Client: The target is the putative HTH-type transcriptional regulator YusO from Actinomycetes: MTNPRGREPERVPESDPSDLLTHATRGLRRRWAASLEPWGLAPHEARALRVISDSDGARLSDIAAHLRIAPRSATEVVDALQEKSLVERTPDPTDRRAVLAVPTDTGRALAEEIGAARLQVSRDYFSRLEPQEQDQLAALLHRLIAD

The starting minibinder is: MKRKKLARKYSKEFEKIAKEWMKESGLSKSIYIQMVMFQNEIVRNPENLGSKKGLKKLKKKFKKFKKEGVSAKVLKKFEKAVKRHARKVKKELK

Predicted starting complex, target first:
């Protein structure tokens, strides 16, 4: 029996852990990004909002450092969040030359929802593994990142 | 600027109103956030609501919220508040 449409099998090297990890990571990140669709946030915007909300205010320089992006990019991300009324800019009371991005009430609420959605996406993604297998994977990955 | 300041004013006002709907009608937090963000988008450019594209976007949001179980009463209040705030911003920008 032959499928007349003919479909090539996906080419993922089964035995190469580096390729497999890269592929799995990209899939997980794609799902996290997709979870932002209801709110129309780009991944960098979501990350910035969480940083700003978790610290109840952050300097633009701290946001750039945390996200590992250029200072100009941090400004653009904060501009986008402010346009959506998720953050406000205010002078830093401890350094008038610095600008703080502080969360609005809706910004805080959204940061919480993004965090919850990220956790749920992660749980769904890893639910393909039995709980013991998830523990084994975590132990292995921990050994790779622990120096 | 006047537009940003007015938009923030009516965003705060809408947040207060929508929190009441959440308490009274069991509106989910996700729907509350979506309503606030939509209202904020509209009041930043209130002239868009008078366009064919803006009306289509409003109808699409209305249909989505109805499908997700938002009561007709809350939907009517949502539509009224968004239109009222857009009208007030347009007037105050003149």
């Amino acid at each position: 029996m032959t499928n007349p449409r003919g479909r090539e099998p996906e080419r993922v090297p089964e035995s190469d852990p580096s390729d497999l990890l890269t592929h799995a990571t990209r899939g997980l990140r794609r799902r996290w990004a997709a979870s932002l669709e209801p709110w129309g946030l780009a991944p960098h915007e979501a990350r910035a909002l969480r940083v700003i909300s978790d610290s109840d205010g952050a300097r633009l320089s701290d946001i750039a450092a945390h996200l590992r992006i250029a200072p100009r990019s941090a400004t653009e991300v904060v501009d986008a969040l402010q346009e959506k009324s998720l953050v406000e800019r205010t002078p830093d009371p401890t350094d008038r030359r610095a600008v703080l991005a502080v969360p609005t009430d809706t910004g805080r609420a959204l940061a919480e929802e993004i965090g919850a959605a990220r956790l749920q996406v992660s749980r769904d993604y890893f639910s393909r593994l039995e709980p013991q297998e998830q523990d084994q994977l975590a132990a292995l990955l921990h050994r790779l990142i622990a120096d | 600027m006047k537009r940003k300041k007015l938009a923030r004013k009516y965003s705060k006002e809408f947040e207060k109103i929508a929190k009441e709907w959440m308490k009274e009608s069991g509106l989910s937090k996700s729907i509350y956030i979506q309503m606030v963000m939509f209202q904020n988008e509209i009041v930043r450019n209130p002239e868009n609501l008078g366009s064919k594209k803006g009306l289509k976007k409003l109808k699409k949001k209305f249909k989505k919220f109805k499908k997700e179980g938002v009561s007709a009463k809350v939907l009517k209040k949502f539509e009224k508040a968004v239109k009222r705030h857009a009208r007030k911003v347009k007037k105050e920008l003149k």

Where do they meet?

Consultant: The binder's second helix covers the target's Trp39, Leu86, Thr106, Ala109 and Leu110, reaching toward Gln82 through Ser85. Its first helix faces the target's Glu88, Asp105 and Thr106. All structures here are computed, and the outcomes come from scoring their interfaces, not from measurement.

Client: What about Ala7Val with Arg44Asn? Ala7 has no steady contact, while Arg44 hydrogen-bonds to the target's backbone at Gln82 and Glu83.

Consultant: The design ranks higher and becomes the incumbent, the base for further changes. Val7 grazes the target's Ser85, Asn44 only brushes Glu83, and binder Glu15 gains a backbone hydrogen bond to Thr106. Neither change can be credited alone.

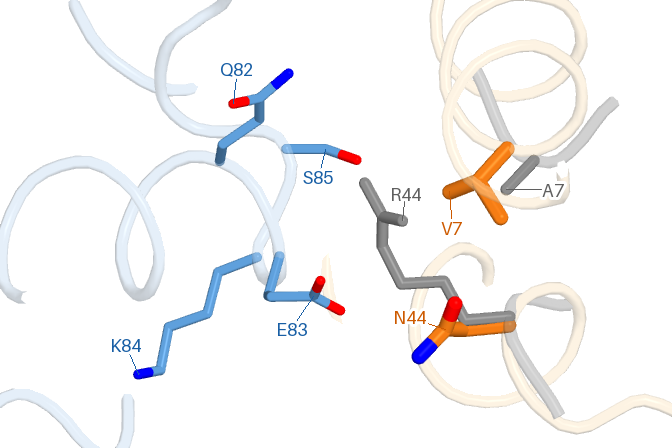
Arg44Asn and Ala7Val near target Gln82 through Ser85, with old side chains gray, new ones orange and target residues blue. In every panel, a dashed line is a polar contact in that particular model; the discussion ignores those that don't recur across predictions.

Client: And Tyr32Met? The tyrosine lightly touches the target's Asp105, Thr106 and Ala109.

Consultant: That is expected to hurt, so Tyr32 stays. Methionine makes no steady contact, and binder Lys19 loses its salt bridge to Asp105. A rigid ring may support this edge better.

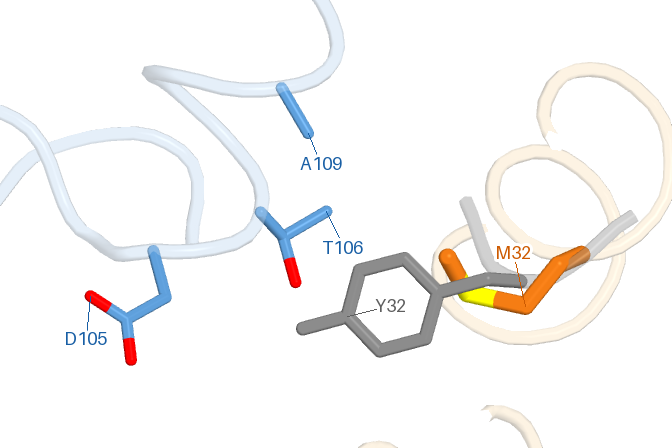
Tyr32Met beside target Asp105, Thr106 and Ala109.

Client: Met37 rests against the target's Trp39 and Leu86. How does Met37Ile fare?

Consultant: It is predicted to be harmless, but is not adopted. Isoleucine keeps both contacts and adds target Lys84, so a similarly sized hydrophobic residue seems to suffice.

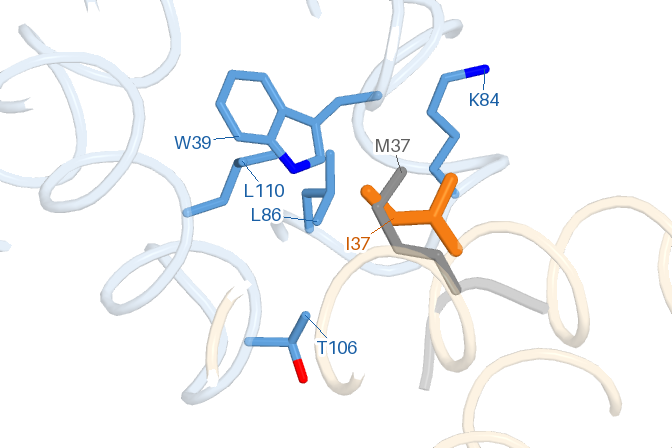
Met37Ile near target Trp39, Lys84 and Leu86.

Client: What about Met37Ala, at that same patch?

Consultant: It ranks far lower and is dropped. The complex can no longer be placed with confidence. Presumably a methyl group leaves the hydrophobic patch unfilled.

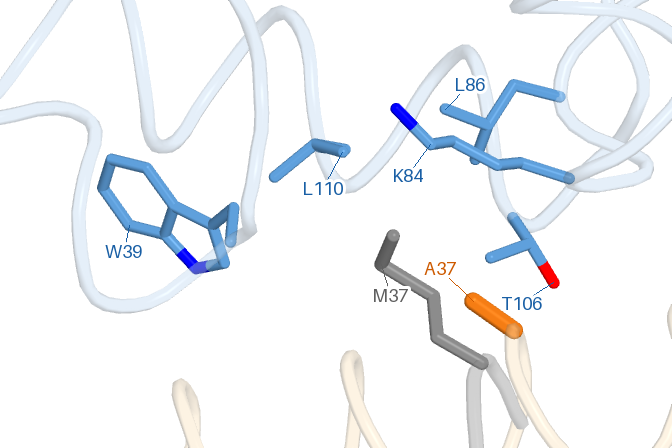
Met37Ala near target Trp39, Leu86 and Leu110.

Client: How about Lys4Leu? Lys4 has no lasting contact with the target.

Consultant: The calculation favors it, making this the incumbent. Leucine lies against the target's Gln82 and Glu83, and binder Arg8 gains a hydrogen bond to Ser85. Even polar residues have carbon stems that leucine can cover, which may steady this end of the helix.

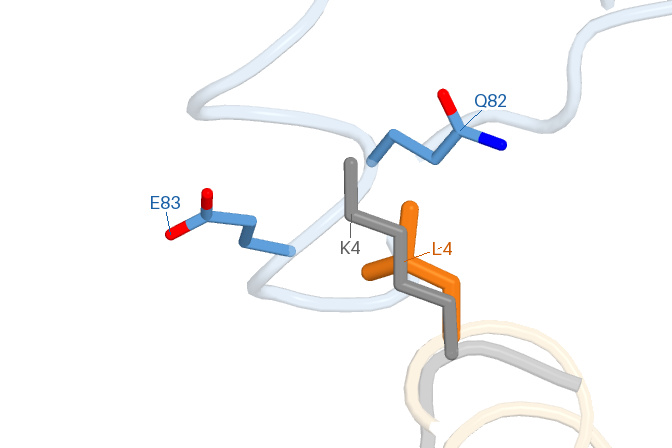
Lys4Leu beside target Gln82 and Glu83.

Client: And Leu4Met with Arg8Gln? Leu4 covers the target's Gln82 and Glu83, while Arg8 bonds to Ser85, touches Thr104 and forms a salt bridge with Glu88.

Consultant: The pair is far inferior by the score and is discarded. Met4 retains only Gln82, and Gln8 merely skims the surface. Binder Lys12 picks up Glu88, apparently without making up for the combined losses.

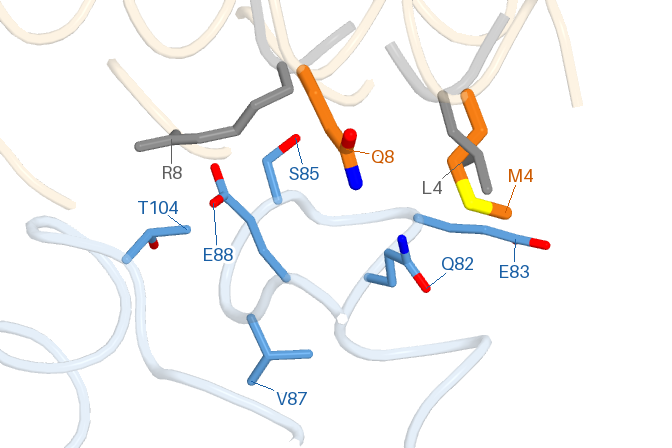
Arg8Gln and Leu4Met near target Gln82, Glu83, Ser85 and Glu88.

Client: Suppose Arg8Gln comes with Asn40Phe, replacing a hydrogen bond to the target's Lys84 backbone?

Consultant: The calculation strongly disfavors that, so the incumbent stands. Gln8 touches the target's Glu88 without a salt bridge, Phe40 meets Glu83 and Ser85, and binder Leu4 loses Glu83. The lost charge, the bulky ring or both could be responsible.

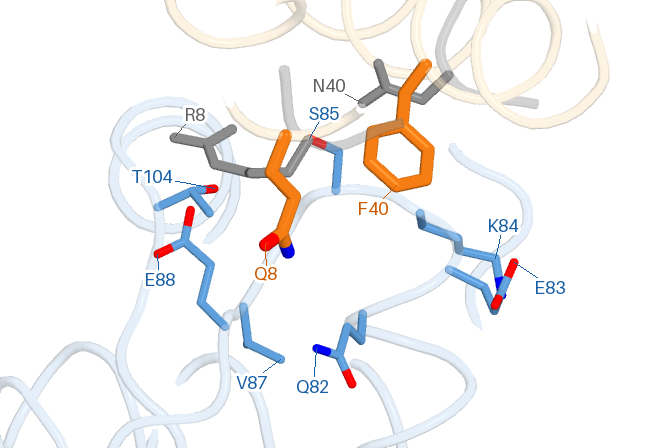
Arg8Gln and Asn40Phe near target Glu83, Lys84, Ser85 and Glu88.

Client: What does Leu4Ala do where leucine meets the target's Gln82 and Glu83?

Consultant: It ranks lower, and Leu4 stays. Alanine reaches neither residue, and binder Arg8 loses its bond to Ser85. Position 4 seems to need nonpolar reach.

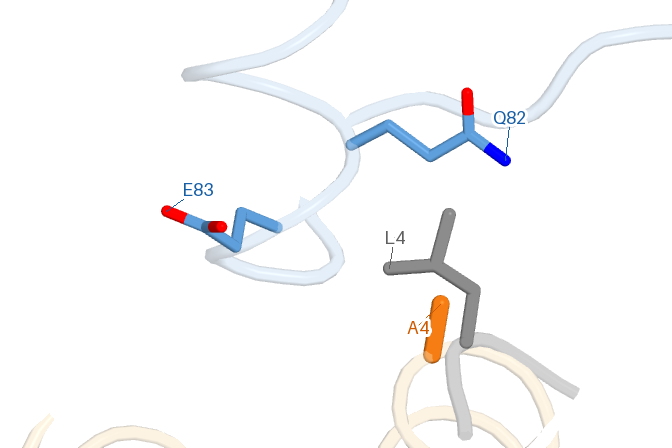
Leu4Ala beside target Gln82 and Glu83.

Client: Val36 sits against the target's Thr106. What about Val36Leu?

Consultant: It is predicted to be very harmful and is set aside. Leucine still touches Thr106, but binder Leu4 loses both contacts and Arg8 its bond to Ser85. The longer side chain may shift the whole binder.

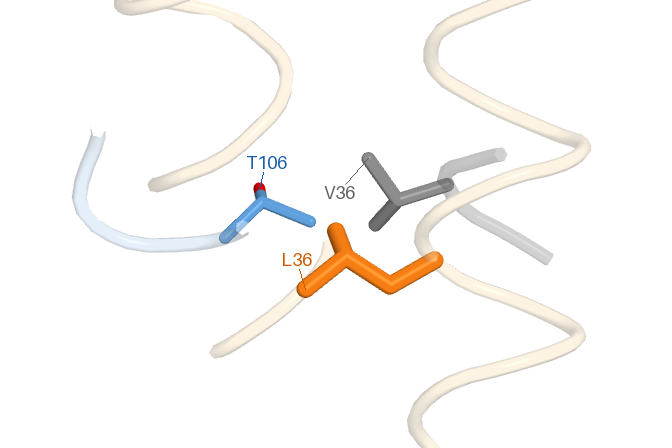
Val36Leu beside target Thr106.

Client: And Leu4Met, Arg8Gln and Val70Ala together? Leu4 and Arg8 contact the target from Gln82 to Glu88, while Val70 is in a loop with no steady contact.

Consultant: This design ranks far lower and is not kept. Met4 again loses target Glu83, Gln8 only skims, and Ala70 makes no contact. The loop change offers no evident rescue.

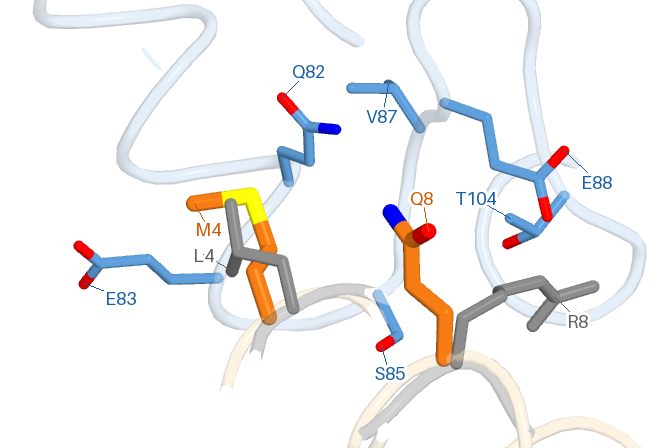
Arg8Gln and Leu4Met near target Gln82, Glu83, Ser85 and Glu88.

Client: How about Phe14Met, Tyr32Phe and Asn40Ala? Phe14 makes no steady contact, Tyr32 grazes the target's Thr106, and Asn40 bonds to its Lys84 backbone.

Consultant: The trio is superior by the score and becomes the incumbent. Met14 stays off the target, Phe32 brushes Thr106 and Ala109, and both Ala40 and binder Met37 nestle against Lys84. Binder Glu15 also regains its backbone bond to Thr106, lost with Lys4Leu. A small residue at 40 may allow a closer fit, though its contribution is not isolated.

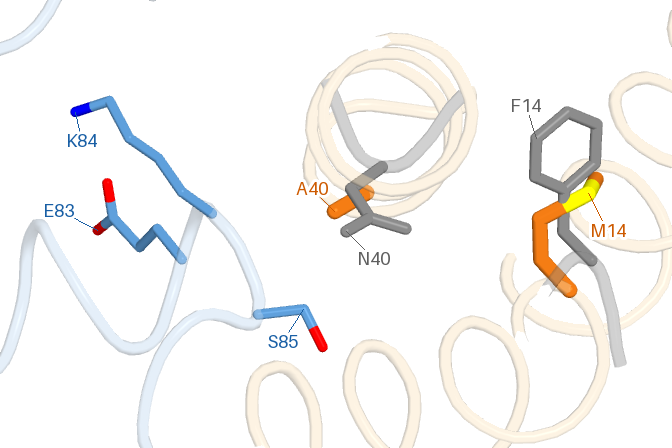
Asn40Ala and Phe14Met, with target Glu83, Lys84 and Ser85.

Client: What of Ile31Val with Lys94Gln? Neither original residue steadily touches the target.

Consultant: The design ranks about level, so the incumbent remains. The replacements make no steady contact either, which probably explains it.

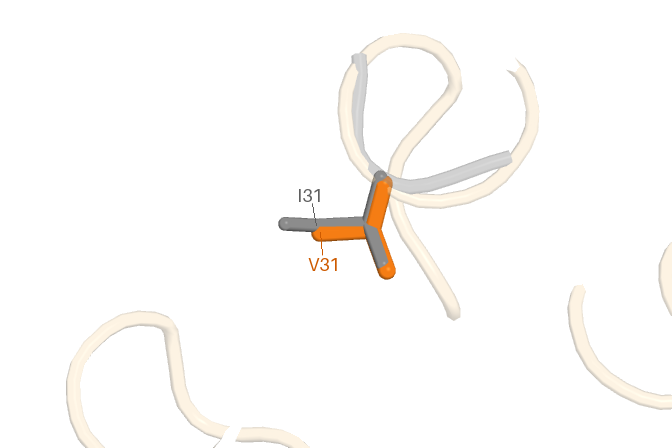
Ile31Val, with no target residue close enough to draw.

Client: And Arg8Gln, Lys12Arg and Gln34Arg? Arg8 holds the target's Ser85 and Glu88, Lys12 has no steady partner, and Gln34 grazes Trp39.

Consultant: These are predicted to be harmless together, but are not carried forward. Arg12 takes over the salt bridge to target Glu88, Arg34 leans on Trp39, and binder Ser11 bonds to Ser85. Neighbors appear to cover Arg8's roles.

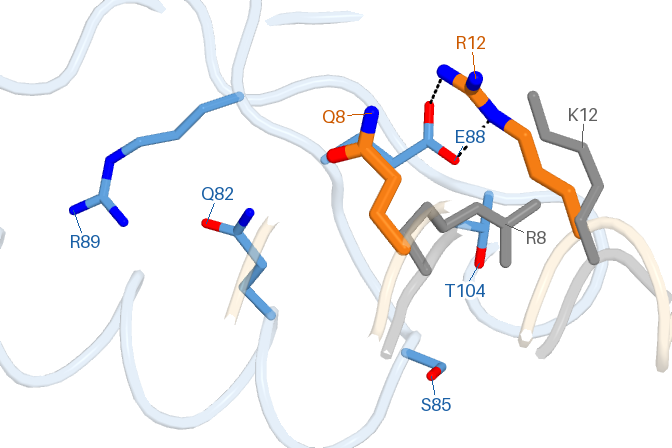
Arg8Gln and Lys12Arg near target Ser85 and Glu88.

Client: How do Leu4Met and Arg8Gln fare on this incumbent, where the old residues still contact the target's Gln82, Glu83, Ser85 and Glu88?

Consultant: This time the calculation shows no real preference, and the incumbent stays. Met4 keeps both Gln82 and Glu83, binder Lys12 pairs with Glu88, and Ser11 bonds to Ser85. Lys12 also paired when these changes ranked far lower, so the other two features may make the difference. The same changes can behave differently in a new background.

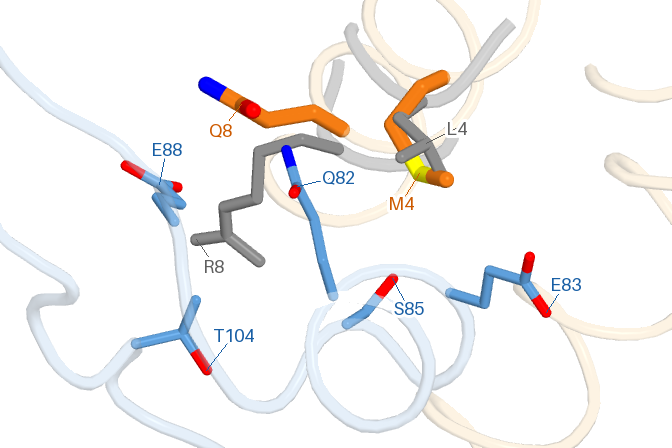
Arg8Gln and Leu4Met near target Gln82, Glu83, Ser85 and Glu88.

Client: What about Leu4Gln, Lys19Ala and Met37Trp? Leu4 covers the target's Gln82 and Glu83, Lys19 pairs with Asp105, and Met37 contacts Trp39, Lys84, Leu86 and Leu110.

Consultant: That is expected to hurt badly, and it is dropped. Gln4 only grazes target Gln82, Ala19 loses the salt bridge, and Trp37 misses Leu110. Tryptophan may fit poorly, but any of the three could contribute.

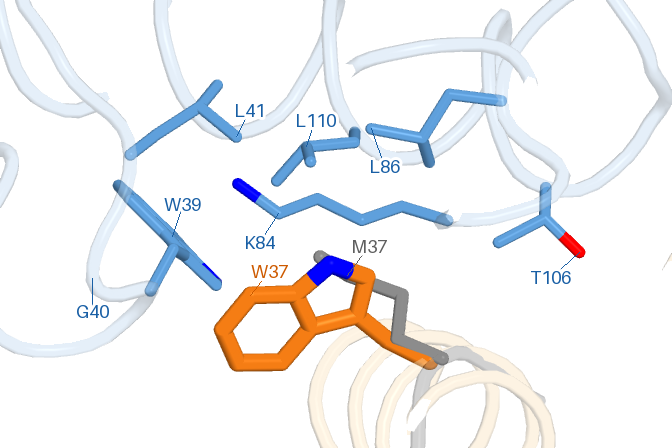
Met37Trp near target Trp39, Lys84, Leu86 and Leu110.

Client: And just Arg8Gln with Lys12Arg, where Arg8 holds the target's Ser85 and Glu88 and Lys12 is free?

Consultant: The ranking is essentially unchanged, and so is the incumbent. Arg12 again pairs with target Glu88 and binder Ser11 with Ser85, so this apparent compensation does not need Gln34Arg.

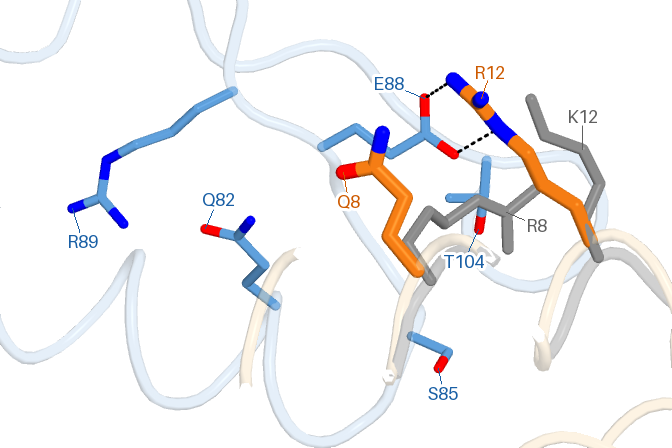
Arg8Gln and Lys12Arg near target Ser85 and Glu88.

Client: Which design is best overall?

Consultant: The one carrying Lys4Leu, Ala7Val, Phe14Met, Tyr32Phe, Asn40Ala and Arg44Asn. It ranks far higher than the start, with a confidently predicted interface: MKRLKLVRKYSKEMEKIAKEWMKESGLSKSIFIQMVMFQAEIVNNPENLGSKKGLKKLKKKFKKFKKEGVSAKVLKKFEKAVKRHARKVKKELK

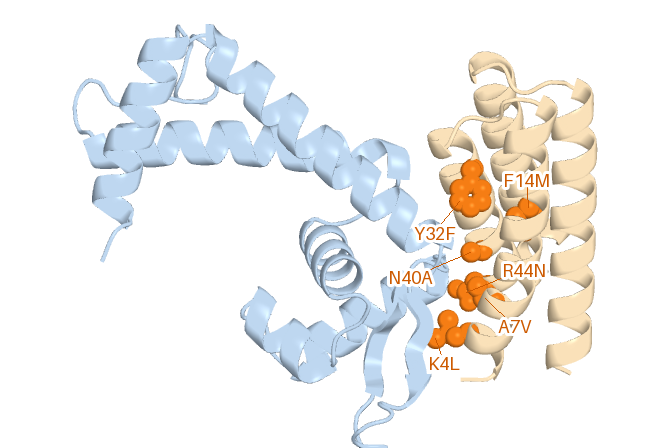
The final complex, target pale blue and binder pale orange, with side chains that differ from the start as orange spheres.

Client: So what does this target want from a binder?

Consultant: The predictions favor a closely fitted hydrophobic center: methionine or isoleucine at binder position 37 against the target's Trp39 and Leu86, valine at 36 against Thr106, and Ile33 over Ala109 and Leu110. Leucine at 4 suits the target's Gln82 and Glu83. A ring at 32 and alanine at 40 belong to the best design, though Phe32 and Ala40 arrive together with another change.

Around that center, positive binder residues meet the target's acidic rim: Arg8 at Glu88, Lys19 at Asp105, and Lys29 at Glu112 and Glu113. Binder Glu15 adds hydrogen bonds to Thr106. The predictions disfavor alanine at 4 or 37, leucine at 36 and methionine at 32. They also suggest keeping Arg8 unless neighbors can serve both Glu88 and Ser85.